# A minibinder against a Streptomyces helicase surface

This site on a Streptomyces DEAD/DEAH box helicase family protein poses a mixed chemical problem. A β-strand offers backbone groups that need hydrogen-bond partners, while the surface around it is largely nonpolar. A binder has to satisfy the first and cover the second with a single fold.

Target sequence: MTSSGLWRHQAEADDAIFRGDRATGTGKTRLAAVSARRLVPRGRVGVMVPTLELLTQTVETWRAMGHQEPMIAVCSLGADPLLETLGVRCTTNPTQLALWASASGPVTIFATY

Starting design, a 63-residue minibinder: QDILFIKFPKGKDALLQLEKSLNFEGFTFIVITEDGEPIEPVEAKIYEKDDNLYIELKIIKKQ

In silico complex, binder last:
Amino acid sequence: MTSSGLWRHQAEADDAIFRGDRATGTGKTRLAAVSARRLVPRGRVGVMVPTLELLTQTVETWRAMGHQEPMIAVCSLGADPLLETLGVRCTTNPTQLALWASASGPVTIFATY
Amino acid sequence: QDILFIKFPKGKDALLQLEKSLNFEGFTFIVITEDGEPIEPVEAKIYEKDDNLYIELKIIKKQ
């Protein structure tokens, strides 16, 4: 099974959901997440967001789009159940962050500013 | 231009580890503004101040 075919289908579904969310007033957050993903190259990426709510929504949106790379969140929530369910490691410890980010291959770090 | 900071409260000795692990040349940063606009920062620095570790990102905000 190729992930590229699933990704294309997921992206089309996300576009439809995104348009509906604009009608409900939450689509701005998802638009930001989709737009940010298009800017992010494959590889090692840091994504800085203004709030924990947007951080969580961005992660959720990217996972729903089919992105499965390792993700790390820098936030004070500790073991957030939603982020854990989405397969995201959480830490505020820069030594732990450096250890998790040292793995080879693609990785995305989310942090609040 | 504006400067954004990400603060890690336990920054002792972490600066060298974080710089080494992140390899600044291999990391791309994206900032999402309060308005939901994604922006690629023009500069990024990591430094320690007052026993905290900071990631400093320089951005150019849209008006």

The binder's second strand pairs with the target's backbone at Arg44, Gly46 and Met48, while its first strand and its helix lie against the neighbouring surface. All structures and binding changes here are computed, and none has been confirmed by measurement. Each mutant is compared with the parent sequence, meaning the best design up to that point.

## The loop after the pairing strand

The edit p.Asp35Ser changes a binder loop residue that makes a backbone hydrogen bond to target Lys28. The mutant is predicted to perform on par with the parent sequence, which stays unchanged. Ser35 has no steady target contact, so that bond probably contributes little.

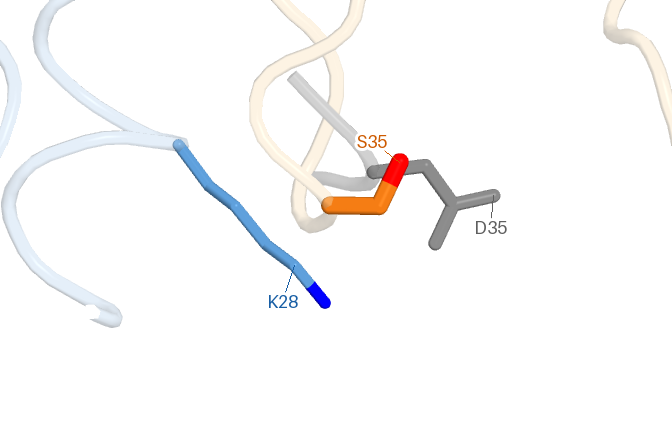
The p.Asp35Ser site with target Lys28; in all close-ups the old side chain is gray, the new one orange and target residues blue. In every panel, a dashed line is a polar contact in that particular model; some don't hold up in repeat predictions, and the text doesn't count them.

## The binder's sheet near target Met48

In the fifth strand, p.Leu57Val shortens a side chain that rests on target Met48. Predicted affinity is greatly improved, and the mutant becomes the parent sequence. Val57 still meets Met48, while binder Phe29 loses its contact there. The contacts do not explain the gain, though valine's preference for β-strands may help.

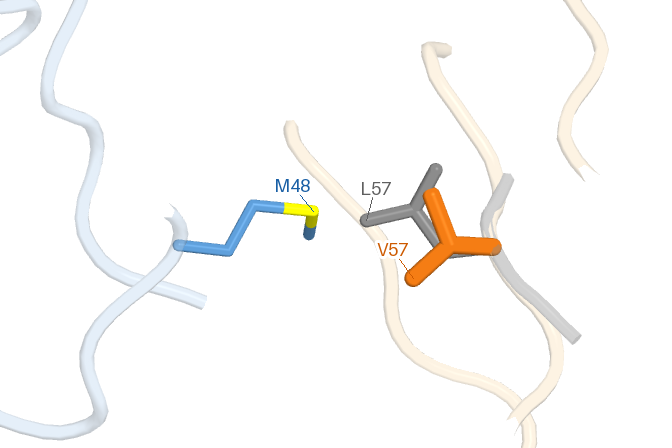
The p.Leu57Val edit beside target Met48.

With p.Phe5Tyr, a hydroxyl is added to a first-strand ring that only grazes target Met48, Thr112 and Tyr113. The swap is expected to give a stronger binder and is carried forward alongside Val57. Tyr5 is just as peripheral, so any benefit is probably indirect, perhaps through the binder's own fold.

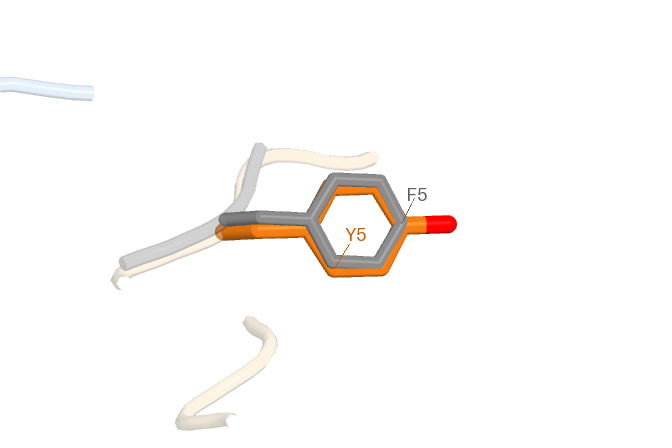
The p.Phe5Tyr edit, with no target residue close enough to be drawn.

## The pairing strand and its flanks

Binder Glu34, in the loop after the pairing strand, leans on target Pro50 and is replaced in p.Glu34Val. Modelled binding is severely impaired. No reliable pose emerges, so new contacts cannot be described; a branched, nonpolar residue may suit this loop poorly.

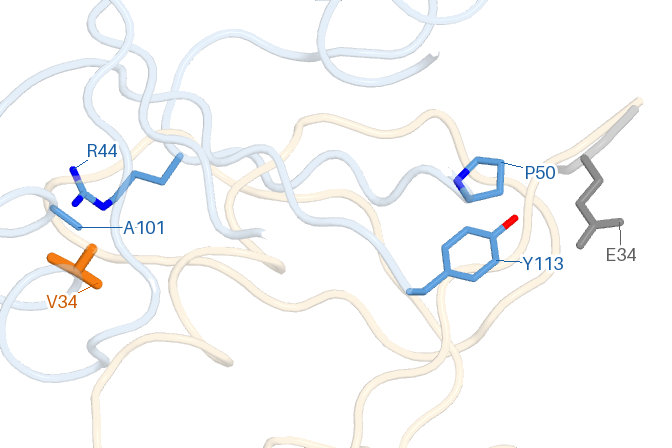
The p.Glu34Val mutant laid onto the parent's pose, with target Arg44, Pro50, Ala101 and Tyr113.

In the loop before that strand, p.Phe27Trp enlarges a ring lying against target Arg44, Val45, Gly46 and Ile109. This renders the binder less potent in the prediction. Trp27 reaches target Ala101 and Val107 but leaves Gly46, suggesting that the indole sits differently without fitting better.

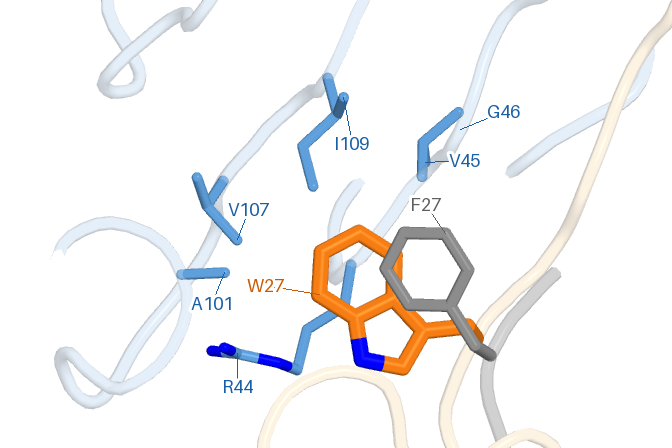
The p.Phe27Trp edit among target Arg44, Val45, Gly46, Ala101, Val107 and Ile109.

Within the strand, p.Ile30Asn alters a residue that covers target Leu39 and Val40 and shares backbone hydrogen bonds with Gly46 and Met48. The mutant is computed to perform worse than the parent sequence. Asn30 keeps the backbone bonds but loses the side-chain packing, and a few contacts shift elsewhere. A polar amide is probably a poor cover for this greasy patch.

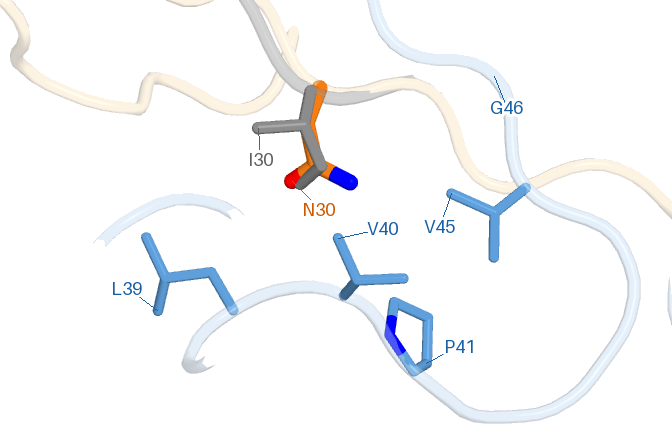
The p.Ile30Asn edit near target Leu39, Val40, Pro41, Val45 and Gly46.

The edit p.Pro38Gly removes a third-strand ring that sits on target Ser35, Ala36 and Leu39. Predicted affinity is essentially unaltered, and the parent sequence is retained. Gly38 merely brushes target Ala32. Binder Ile30 and Ile32 lose contact with target Leu39 and Ala36 respectively, but new contacts, including binder Thr28 on target Val40, may compensate.

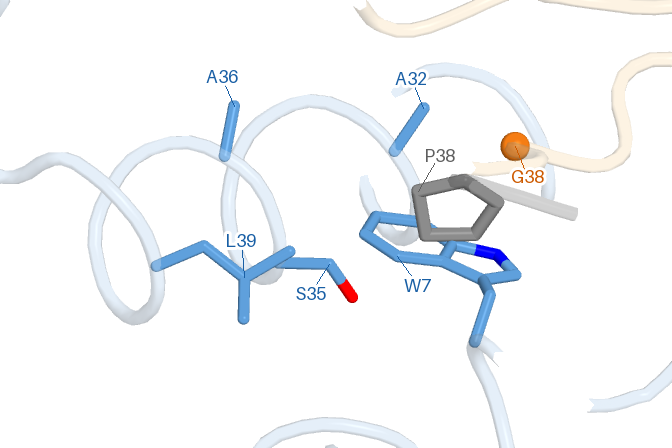
The p.Pro38Gly edit with target Trp7, Ala32, Ser35, Ala36 and Leu39.

At the end of the pairing strand, p.Thr33Val exchanges a hydroxyl for a methyl on a residue that just skims target Pro50, Leu54 and Tyr113. The swap is expected to leave a much weaker binder. Val33 and binder Glu34 now make backbone hydrogen bonds to target Lys28, while binder Ile30, Ile32 and Pro38 lose contacts with the target helix spanning Ser35 to Leu39. Since the two side chains are similar in shape, the hydroxyl may help hold the local geometry.

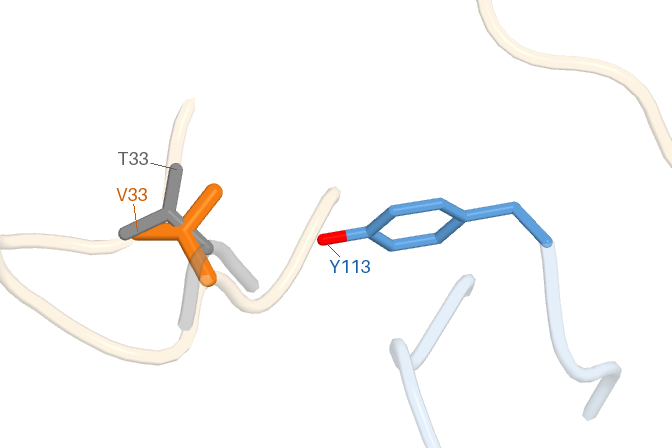
The p.Thr33Val site near target Tyr113, with the parent laid onto the mutant's pose.

## The first strand and the target's Pro94 patch

The edit p.Tyr5Trp enlarges the binder ring that lies at the fringe of target Met48, Thr112 and Tyr113. The model indicates impaired binding, so Tyr5 stays. Trp5 has the same marginal contacts, which leave the preference for tyrosine over both other rings unexplained.

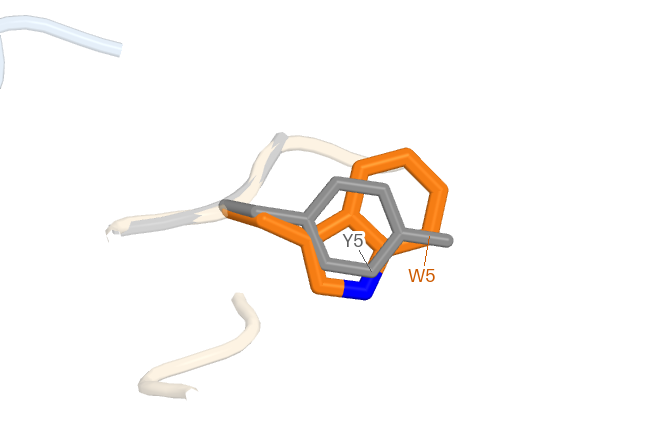
The p.Tyr5Trp edit, with no target residue near enough to show.

Binder Phe8 nestles against target Val74, Pro94 and Leu97, and p.Phe8Tyr gives it a hydroxyl. This makes the binder far less potent in the prediction. Tyr8 abandons that patch for target Thr112, hydrogen-bonding to its backbone, and binder Leu18 and Ser21 lose interactions with target Ala98. The nonpolar patch probably cannot satisfy a hydroxyl, and the new bond seems a poor trade.

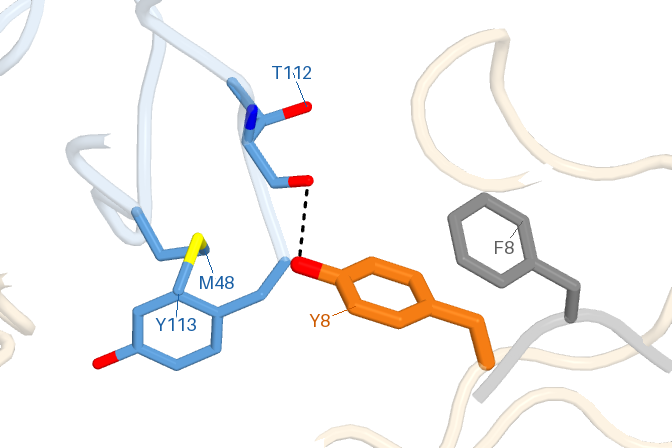
The p.Phe8Tyr site with target Met48, Thr112 and Tyr113, the parent laid onto the mutant's pose.

With p.Phe8Ile, the same ring on target Val74, Pro94 and Leu97 gives way to a smaller aliphatic group. The mutant is predicted to perform much worse than the parent sequence. Ile8 keeps Val74 and Pro94 but misses Leu97, and binder Ser21 again loses its hydrogen bond to target Ala98. Taken together, the two substitutions suggest a need for both reach and a wholly nonpolar ring.

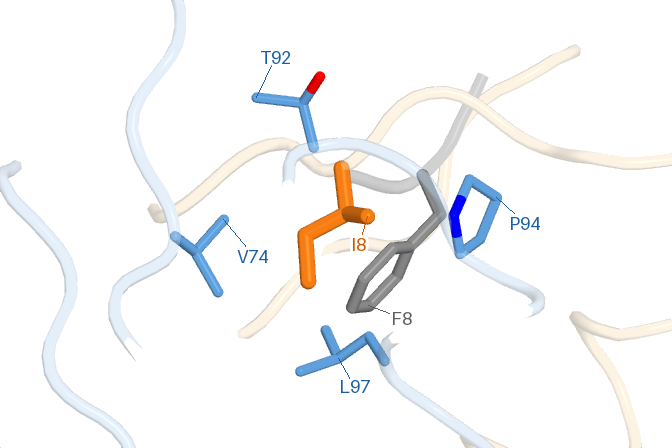
The p.Phe8Ile edit beside target Val74, Thr92, Pro94 and Leu97.

On the binder's helix, p.Ala14Val adds bulk where a methyl meets target Pro94. Predicted affinity is compromised. Val14 also reaches target Thr95, but binder Leu53 loses Pro94, as though the larger group wedges the surfaces apart.

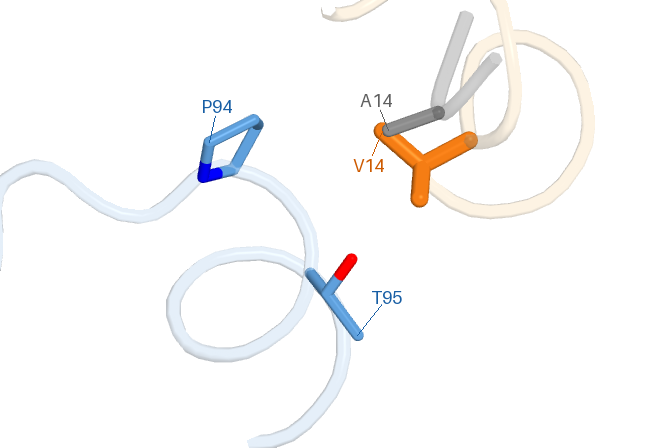
The p.Ala14Val edit against target Pro94 and Thr95.

## The second and third strands

The edit p.Pro38Ala trims the binder ring resting on target Ser35, Ala36 and Leu39. It should leave about an equally good binder, according to the model, and is not adopted. Ala38 retains Ser35 and Ala36 only. As with glycine, the proline's packing appears dispensable.

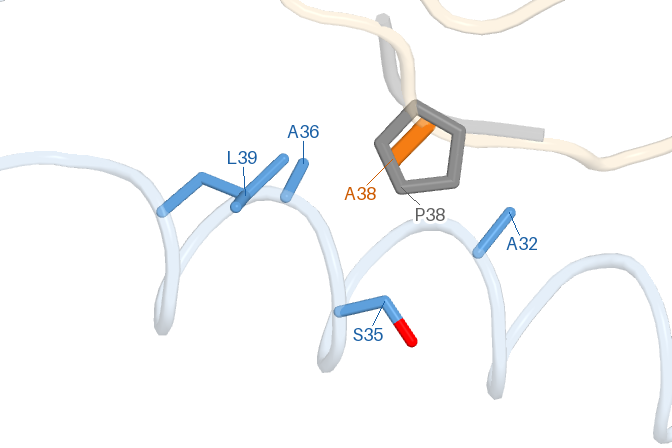
The p.Pro38Ala edit with target Ala32, Ser35, Ala36 and Leu39.

In the pairing strand, p.Val31Ile adds a carbon to a side chain that contacts target Met48 and Tyr113. Modelled binding is sharply impaired. Ile31 has the same partners, so the contacts give no explanation, although crowding next to the paired backbones is plausible.

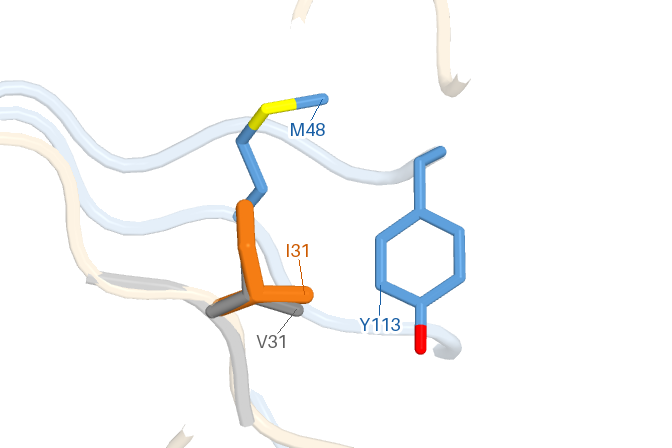
The p.Val31Ile edit beside target Met48 and Tyr113.

## The binder's helix at target Leu97 and Ala98

Binder Leu18 lies on target Leu97 and Ala98, and p.Leu18Phe puts a ring in its place. This renders the binder less potent by prediction. Phe18 keeps both partners, but binder Ser21 loses its hydrogen bond to the backbone of target Ala98, and binder Phe27 leaves target Gly46. The ring may nudge the helix out of position.

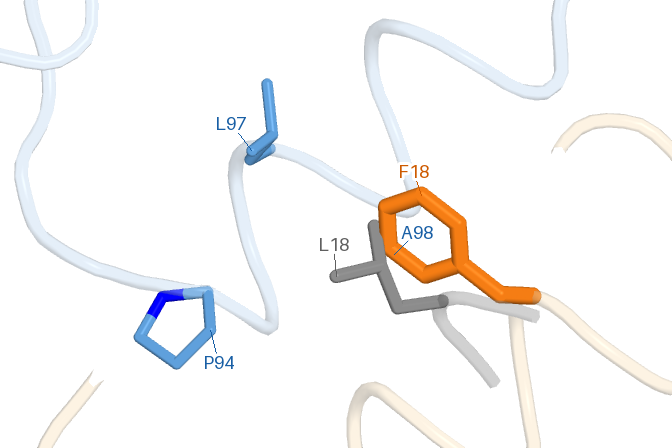
The p.Leu18Phe edit with target Pro94, Leu97 and Ala98.

The edit p.Leu18Ile keeps the size of the residue on target Leu97 and Ala98 but moves its branch. The mutant is computed to perform worse than the parent sequence. Ile18 shifts to target Pro94, binder Leu22 picks up target Ala101, and the same Ser21 hydrogen bond disappears. Leucine's particular shape, more than its greasiness, seems to seat this helix.

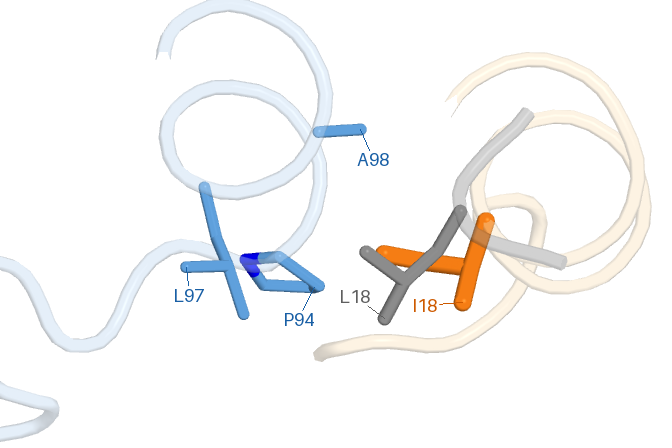
The p.Leu18Ile edit with target Pro94, Leu97 and Ala98.

## Around target Ala111, Tyr113 and Ala98

In the first strand, p.Ile6Met replaces a branched side chain that bridges target Met48 and Ala111. Predicted affinity is badly compromised. Met6 holds only Ala111, and its flexible, unbranched chain probably fills the space less well.

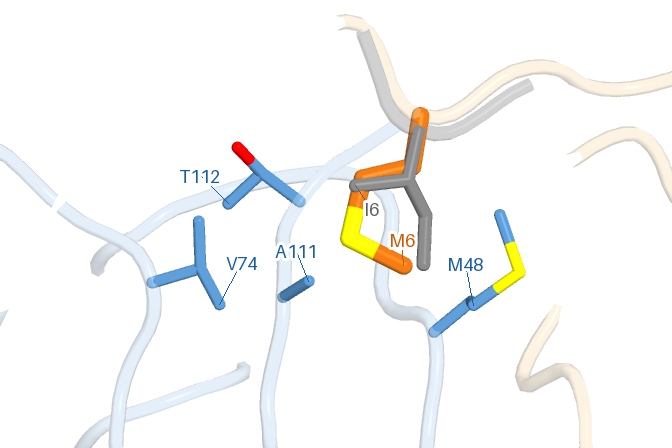
The p.Ile6Met edit among target Met48, Val74, Ala111 and Thr112.

With p.Thr33Ile, a larger nonpolar group replaces the binder threonine that lightly touches target Pro50, Leu54 and Tyr113. The swap is expected to give a far weaker binder. The complex has no dependable pose, so the reason is uncertain, but isoleucine, like valine, lacks the hydroxyl.

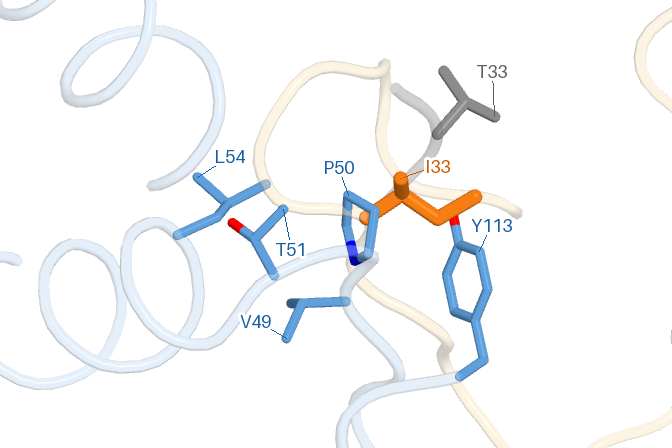
The p.Thr33Ile mutant laid onto the parent's pose, with target Val49, Pro50, Thr51, Leu54 and Tyr113.

On the helix, p.Gln17Leu makes a binder residue that contacts target Ala98 nonpolar. Modelled binding is about the same, and the parent sequence stands. Leu17 keeps Ala98 and adds target Thr95, but this extra packing apparently buys little.

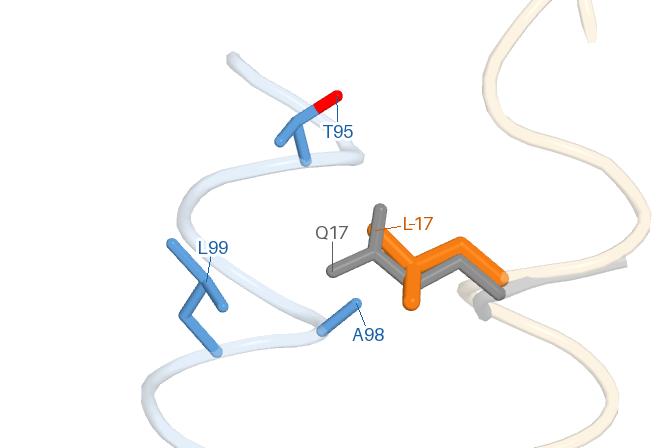
The p.Gln17Leu edit near target Thr95, Ala98 and Leu99.

## What the predictions favor

The best design is p.Phe5Tyr + p.Leu57Val. It is predicted to bind far better than the starting design, with a confidently modelled interface.

Final sequence: QDILYIKFPKGKDALLQLEKSLNFEGFTFIVITEDGEPIEPVEAKIYEKDDNLYIEVKIIKKQ

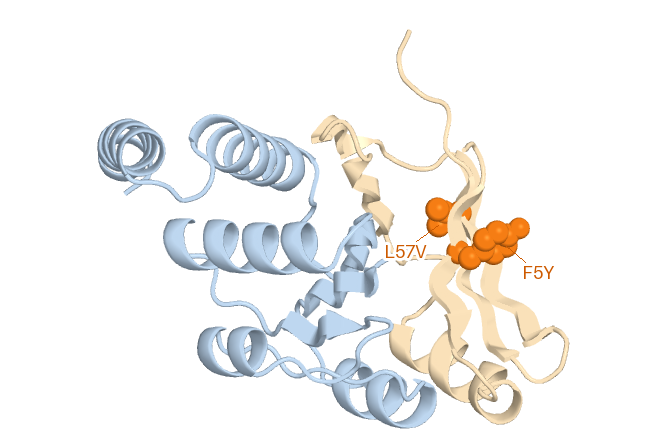
The final complex, with the target pale blue, the binder pale orange and the side chains that differ from the start as orange spheres.

The predictions favor a binder strand paired with target Arg44, Gly46 and Met48 and flanked by closely fitted nonpolar side chains. Around target Met48, these are the binder's β-branched Ile6, Val31 and Val57. Binder Ile30 covers target Leu39 and Val40, and Phe27 lies by target Val45 and Ile109. The target's Pro94, Leu97 and Ala98 patch calls for phenylalanine at binder position 8, a small residue at 14 and leucine at 18, an arrangement that preserves the Ser21 hydrogen bond.

At the binder's margins, the models prefer Tyr5, Thr33 and Glu34 despite their modest contacts, while positions 17, 35 and 38 tolerate the substitutions tried. They argue against added bulk at 14, 18, 27 and 31, polar groups at 8 and 30, and branched nonpolar replacements at 33 and 34.